The surface we are looking at belongs to the bacterial ribonuclease VapC. It is mostly helical, a patch of phenylalanines and small nonpolar side chains with acidic residues alongside.

The target sequence is: MVYLDTSAAVALFVPESASEQVAAWFAACAEQVVAADWILTEFASALSLKQRRGEIKAEDAQVLWSEFKAFCGTGLRLIPVTRVAFEEAARMVRDADSGLRAGDSLHLAVALEVGATRLVTTDATLAVNATRKGLQTVPL

Our starting minibinder, 63 residues long, is: SETPKELVKRLSKTLIEAVNKNSPALIEEARKILEQSGKNSEKEKRFMKNLFLIWAAIVAKFQ

Backbone model:
């Protein structure tokens, strides 16, 4: 079981420097891929930000959203963020030396709760914290 | 005739349909669309190739 972070999902659907590596990883991955429902909000936010910056047009954002939603129904299993996961995320982010932000701590909390053994992200801080918790990271 | 942007949208639509119908035949149709990408920009070609790779992998996993 592999946990997919929002940054990696953005790379799958929006051209970025890591896009080819993340796509190759996904194509080769035989394990079930899961993510927190939180990814819905974060992906939408990433598209909105790119549109505000003029990086994509409104029509492009709509197409990318539709593709992402189809991916959530087929290539990804979405996991609710439980109260317990929120409490564990809060505990982790309260460790000031972790460098975790609130959104990243939710990803890590859900990954641990569902028993994922790997986490895929383009975010170095999240990758380091995942490794500290005993998760493997996918090299990107 | 079909513009480069229209080709990208047709590829995306065909790939999503292939997954919804669990159809290797529609993946093959998508491959032919991808082969028509000669007039697309390099950024668009990489996007189309990555998109094809993702959706083809999903269909292959459910065979």
């Amino acid at each position: 079981m592999v946990y997919l972070d929002t940054s990696a999902a953005v790379a799958l659907f929006v051209p970025e420097s890591a896009s080819e590596q993340v796509a190759a990883w996904f194509a080769a991955c035989a394990e079930q891929v899961v993510a927190a429902d939180w990814i819905l909000t974060e992906f939408a936010s990433a598209l909105s930000l790119k549109q505000r910056r003029g990086e994509i047009k409104a029509e492009d954002a709509q197409v990318l959203w539709s593709e992402f939603k189809a991916f959530c129904g087929t290539g990804l299993r979405l996991i609710p963020v439980t109260r317990v996961a929120f409490e564990e995320a809060a505990r982790m982010v309260r460790d000031a030396d972790s460098g975790l932000r609130a959104g990243d701590s939710l990803h890590l909390a859900v990954a641990l709760e569902v028993g994922a053994t790997r986490l895929v992200t383009t975010d170095a801080t999240l990758a380091v914290n995942a490794t500290r918790k005993g998760l493997q990271t996918v090299p990107l | 005739s079909e513009t480069p942007k229209e080709l990208v949208k047709r590829l995306s639509k065909t790939l999503i349909e292939a997954v919804n119908k669990n159809s290797p035949a529609l993946i093959e149709e998508a491959r032919k669309i991808l082969e028509q990408s000669g007039k697309n920009s390099e950024k668009e070609k990489r996007f189309m190739k990555n998109l094809f790779l993702i959706w083809a992998a999903i269909v292959a996993k459910f065979q």

The binder's third helix lays Phe47, Ile54, Trp55 and Ile58 across a patch that includes target Phe13, Phe26 and Phe71. From its first helix, Ser12 hydrogen bonds to target Glu67. All structures and binding changes here are computed predictions, not measurements. Each design makes substitutions in the running best binder, initially this starting sequence.

## Design 1: L51Y, L53W, A57V

We begin with L51Y, L53W and A57V, and the modelled interaction gets weaker. Beforehand, binder Leu51 and Leu53 only graze the target, while Ala57 rests on target Ala27. All three side chains grow, so crowding is plausible, but there is no reliable pose to confirm it.

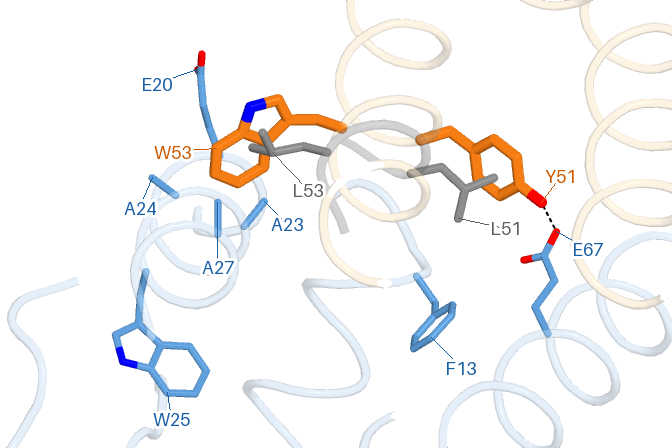
Binder substitutions L51Y and L53W near target Phe13, Ala27 and Glu67, with old side chains gray, new ones orange and target residues blue. Only one of the repeated predictions is pictured each time, with dashes for its possible hydrogen bonds; the text goes by what most predictions agree on, which may be fewer bonds.

## Design 2: L51F

L51F alone is predicted to weaken binding. The binder's leucine lightly touches target Phe13 and Glu67. The phenylalanine cannot be placed with confidence, so we can only suspect that a ring fits poorly here.

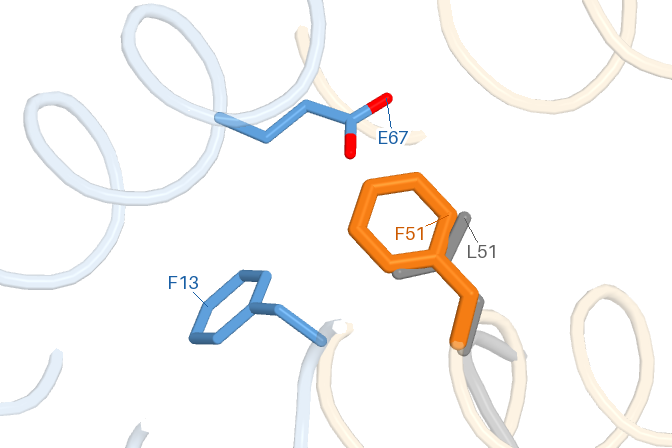
Binder substitution L51F beside target Phe13 and Glu67.

## Design 3: I16Y, F47A, K61R

With I16Y, F47A and K61R, predicted affinity decreases. In the running best, Ile16 lies against target Glu67, Phe47 covers target Phe13 and Pro15, and Lys61 hydrogen bonds to the backbone of target Cys29. The new contacts are uncertain, and any of the substitutions could be responsible.

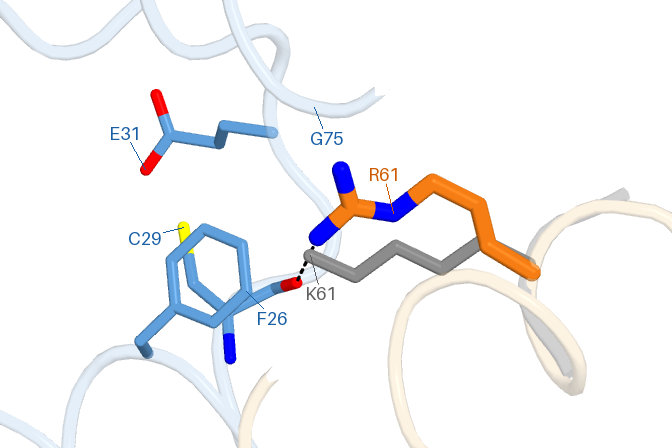
Binder substitution K61R near target Phe26, Cys29 and Glu31.

## Design 4: W55R, I58M, K61F

Next come W55R, I58M and K61F, which together are predicted to weaken binding. Binder Trp55 and Ile58 originally sit on the target's phenylalanines. No dependable pose emerges, but a charge there could be costly, as could losing the hydrogen bond from binder Lys61.

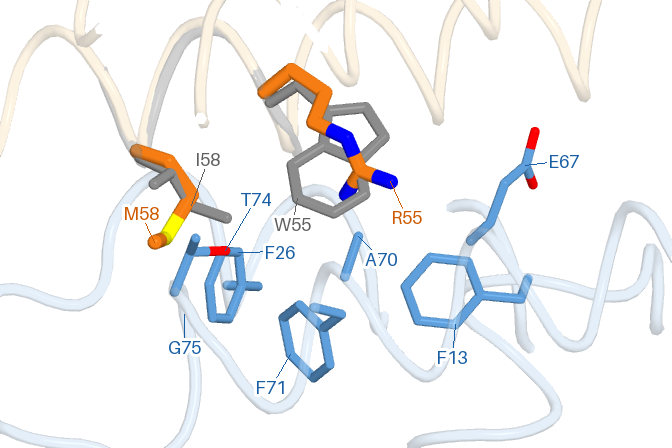
Binder substitutions W55R and I58M, laid onto the earlier design's pose, near target Phe13, Phe26 and Phe71.

## Design 5: F47V

The modelled interaction gets weaker with F47V alone. The binder's ring reaches target Phe13 and Pro15, and a short, branched valine probably cannot cover the same ground, though its placement is unresolved.

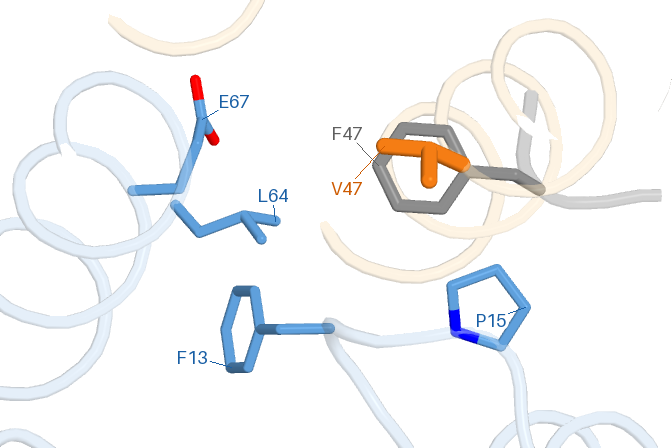
Binder substitution F47V with target Phe13, Pro15, Leu64 and Glu67.

## Design 6: N50S, L53F, I58L

Combine N50S, L53F and I58L, and predicted affinity decreases. Binder Asn50 starts against target Glu20 and Ala23, Leu53 skims target Ala27, and Ile58 nestles among target Phe26, Phe71, Thr74 and Gly75. Without a trustworthy new pose, the contacts do not explain the loss.

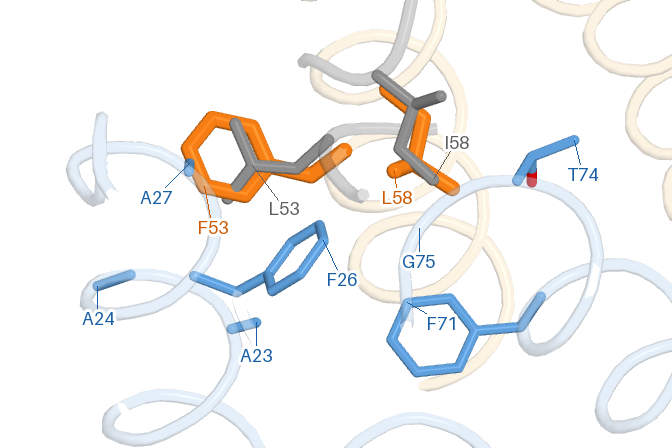
Binder substitutions I58L and L53F near target Phe26, Ala27 and Phe71.

## Design 7: K43E, L51F, L53I

K43E, L51F and L53I are predicted to weaken binding. Binder Lys43 originally leans on target Pro15, and the replacements' contacts are unclear. L51F is unfavorable by itself, so it may contribute. The starting sequence is still the running best.

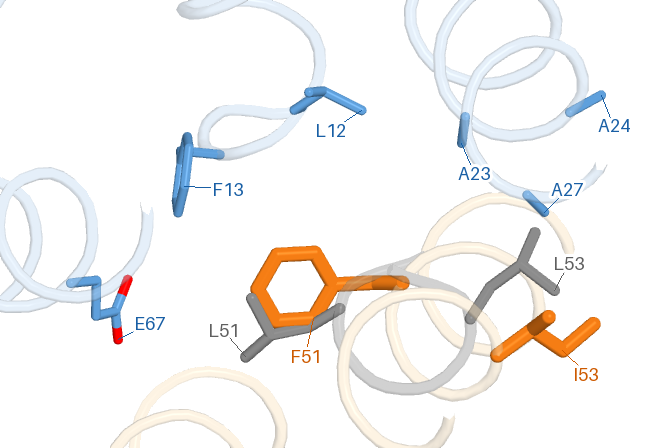
Binder substitutions L51F and L53I near target Phe13, Ala27 and Glu67.

## Design 8: W55F

Now take W55F: the modelled interaction gets much stronger. Like the tryptophan, binder Phe55 contacts target Phe13, Ala70 and Phe71, and it adds target Glu67. Binder Lys9, Ser12 and Ile16 gain packing against target Glu59, Glu67 and Ser66, respectively, although binder Ile58 loses touch with target Phe71.

A reasonable inference is that the smaller ring still suits the nonpolar patch while letting the first helix settle closer. This becomes the running best.

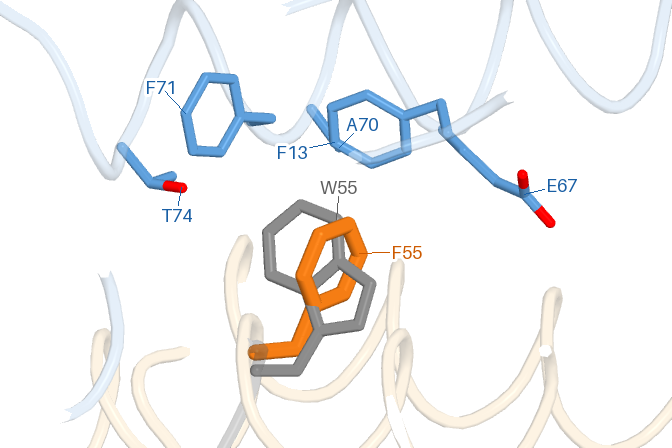
Binder substitution W55F among target Phe13, Glu67, Ala70 and Phe71.

## Design 9: K9R, V19A, F47Y

Predicted affinity increases when we add K9R, V19A and F47Y. Binder Arg9 keeps lysine's salt bridge to target Glu59, adds one to target Asp60 and lies against target Val63. Binder Tyr47 stays on target Pro15, reaches target Leu64 and hydrogen bonds to target Glu67. Binder Ala19, like valine, touches target Thr74.

Some packing shifts elsewhere too. The new polar contacts plausibly suit this acidic edge, but no substitution can take sole credit. All three are carried forward.

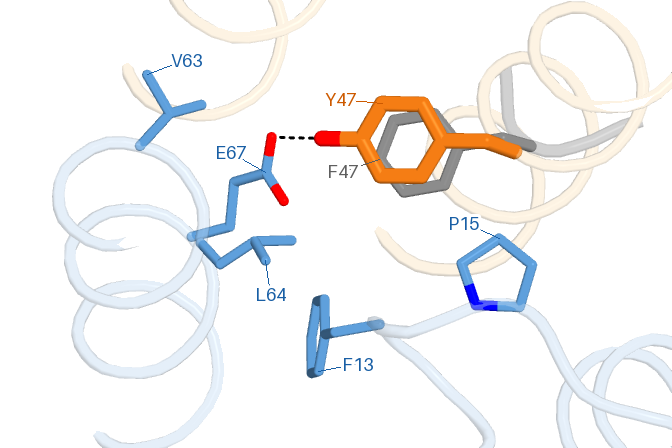
Binder substitution F47Y near target Pro15, Leu64 and Glu67.

## Design 10: R9Y

R9Y leaves predicted affinity about the same. The tyrosine trades arginine's salt bridges for a hydrogen bond to target Asp60, and rests on target Glu59 and Val63. Binder Lys5 also loses its bridge to target Glu59. Packing and hydrogen bonding may compensate for the lost charge pairs. The running best keeps Arg9.

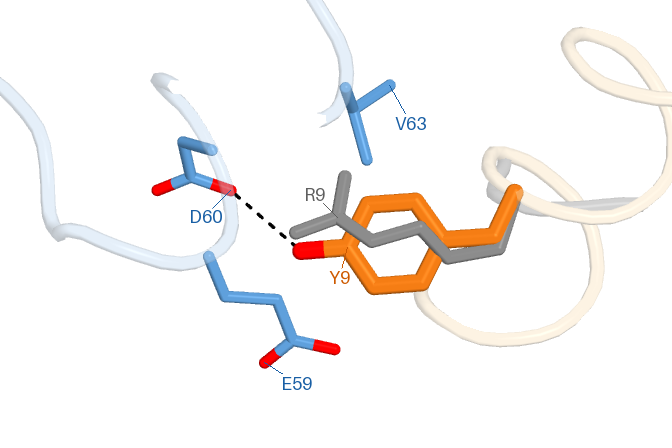
Binder substitution R9Y with target Glu59, Asp60 and Val63.

## Design 11: A19V

With A19V, a return to valine, the modelled interaction is essentially unchanged. Either side chain meets target Thr74. Binder Ile54 gains target Ala23, while binder Phe55 loses target Phe71. Alanine stays, though this suggests that the gain in design 9 comes from K9R, F47Y or both.

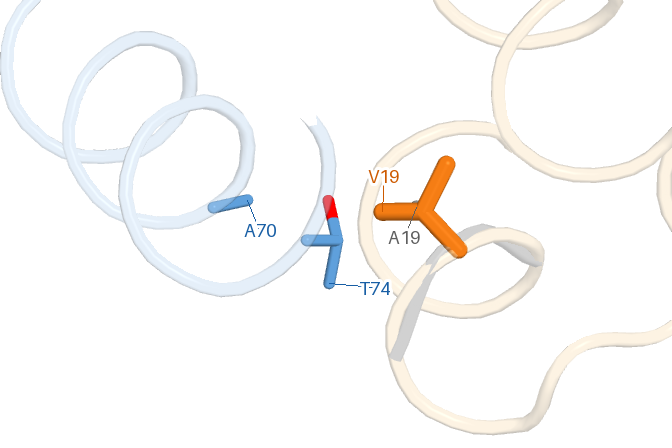
Binder substitution A19V beside target Ala70 and Thr74.

## Design 12: Y47K, L51Y, K61L

Together, Y47K, L51Y and K61L are predicted to weaken binding greatly. Binder Tyr51 retains leucine's packing and adds a hydrogen bond to target Glu67. But binder Lys47 only brushes target Leu64 and Glu67, and binder Leu61 loses the hydrogen bond to target Cys29. The bridge from binder Arg9 to target Asp60 also goes. The losses appear to outweigh the new bond.

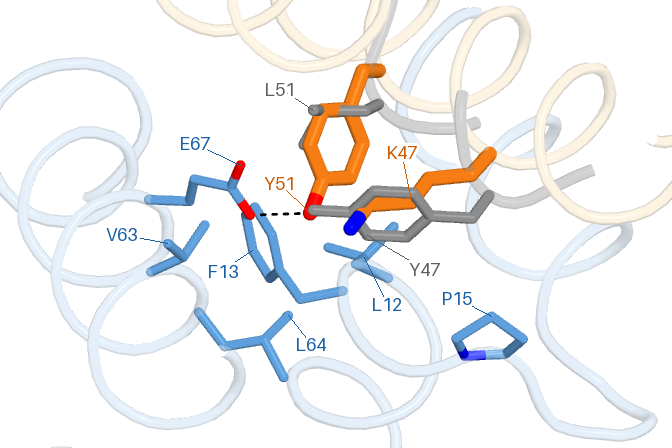
Binder substitutions L51Y and Y47K near target Phe13, Pro15, Leu64 and Glu67.

## Design 13: K5N, R9V, K61Y

For K5N, R9V and K61Y, predicted affinity decreases sharply. Binder Lys5 and Arg9 pair with the target's acidic edge, and Lys61 bonds to the target backbone. The new pose is unreliable, but neutral replacements cannot form salt bridges, which may explain part of the drop.

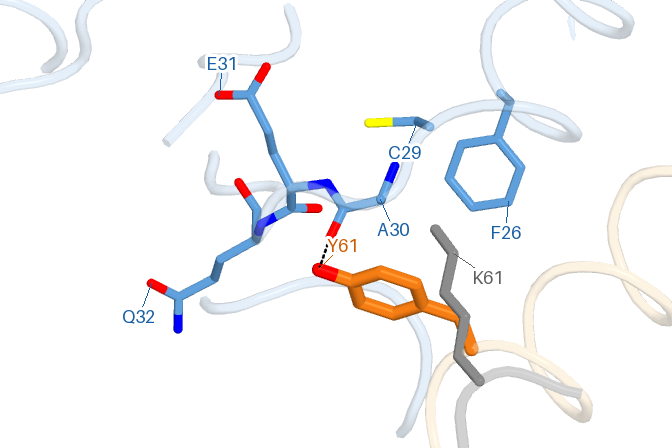
Binder substitution K61Y near target Cys29, Ala30 and Glu31.

## Design 14: R9I, L51M, I58W

R9I, L51M and I58W make the modelled interaction much weaker. Isoleucine cannot reproduce the salt bridges of binder Arg9, and tryptophan may be too large where binder Ile58 meets target Phe26 and Gly75. With no convincing pose, we cannot separate these effects from that of methionine.

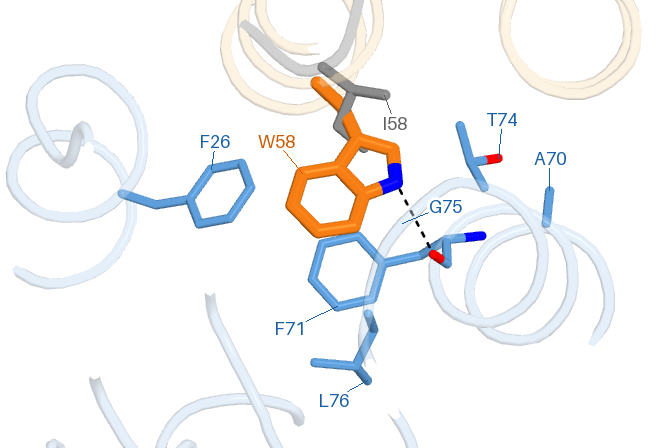
Binder substitution I58W among target Phe26, Phe71, Thr74 and Gly75.

## Design 15: R46H

R46H has no appreciable effect on predicted binding. Binder Arg46 only just reaches target Glu20, and histidine makes no lasting contact, so there seems to be little to lose. The running best keeps arginine.

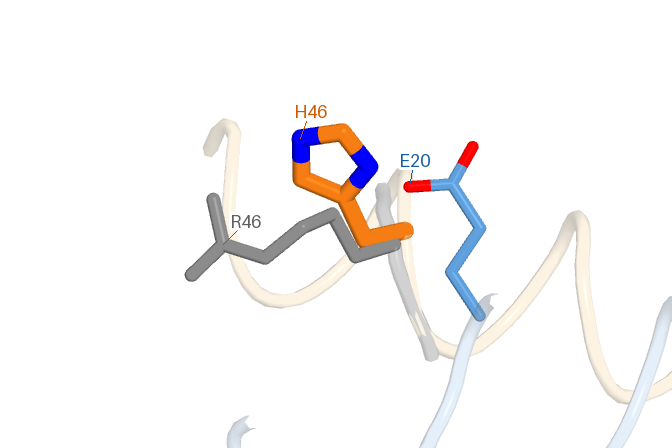
Binder substitution R46H beside target Glu20.

## Design 16: R9K, I16N, K61L

Predicted affinity decreases steeply with R9K, I16N and K61L. Binder Lys9 holds target Glu59 but gives up target Asp60 and Val63. Where binder Ile16 spans target Ser66, Glu67 and Ala70, asparagine touches only the last. Binder Leu61 forfeits the bond to target Cys29. These scattered losses probably add up.

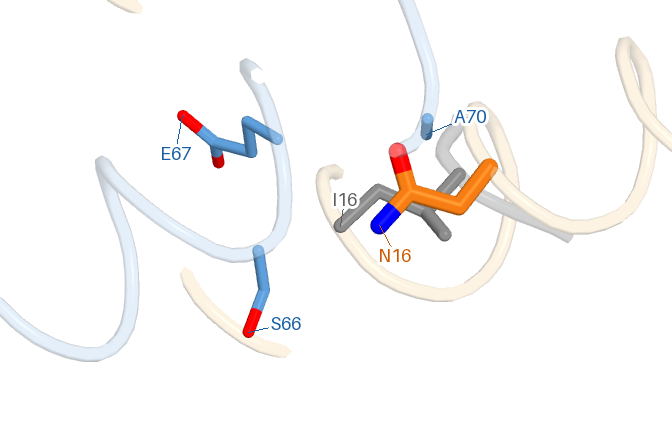
Binder substitution I16N with target Ser66, Glu67 and Ala70.

## Design 17: I16L, I54E, K61I

Apply I16L, I54E and K61I, and the modelled interaction gets far weaker. Binder Ile54 sits among target Leu12, Phe13, Phe26 and Phe71, where burying a carboxylate should be expensive. That remains an inference, since the pose is uncertain and two other contacting residues change as well.

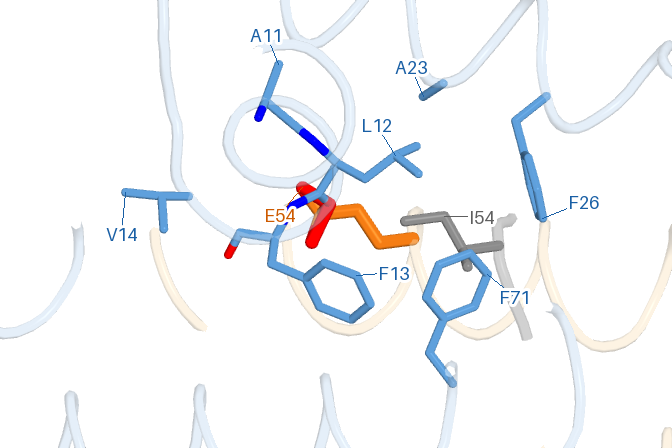
Binder substitution I54E among target Leu12, Phe13, Phe26 and Phe71.

## What this surface asks of a binder

The best overall is design 9, carrying K9R, V19A, F47Y and W55F. It is predicted to bind much more strongly than the start, through a confidently modelled interface.

Its sequence is: SETPKELVRRLSKTLIEAANKNSPALIEEARKILEQSGKNSEKEKRYMKNLFLIFAAIVAKFQ

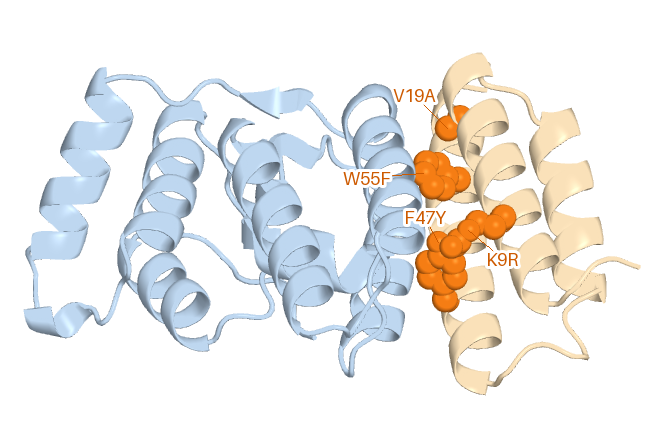
The whole final complex, with the target pale blue, the binder pale orange and side chains that differ from the start as orange spheres.

The predictions favor a closely fitted nonpolar face on the binder's third helix, with Leu51, Ile54, Phe55 and Ile58 covering the target's phenylalanines. The clearest preference is at position 55, where phenylalanine does far better than tryptophan.

Around that core, they favor partners for the target's polar groups. Binder Lys5 and Arg9 face target Glu59 and Asp60, though tyrosine serves about as well at position 9. Binder Ser12 and the aromatic Tyr47 hydrogen bond to target Glu67, with binder Ile16 packed alongside, and binder Lys61 reaches the backbone of target Cys29. Binder position 19 accepts alanine or valine, and position 46 arginine or histidine.

Single substitutions in the starting binder argue against valine at 47 and phenylalanine at 51. More tentatively, since these changes come in groups, the predictions favor keeping charge out of 54 and 55, avoiding extra bulk at 58, and preserving the polar contacts at both ends of the interface.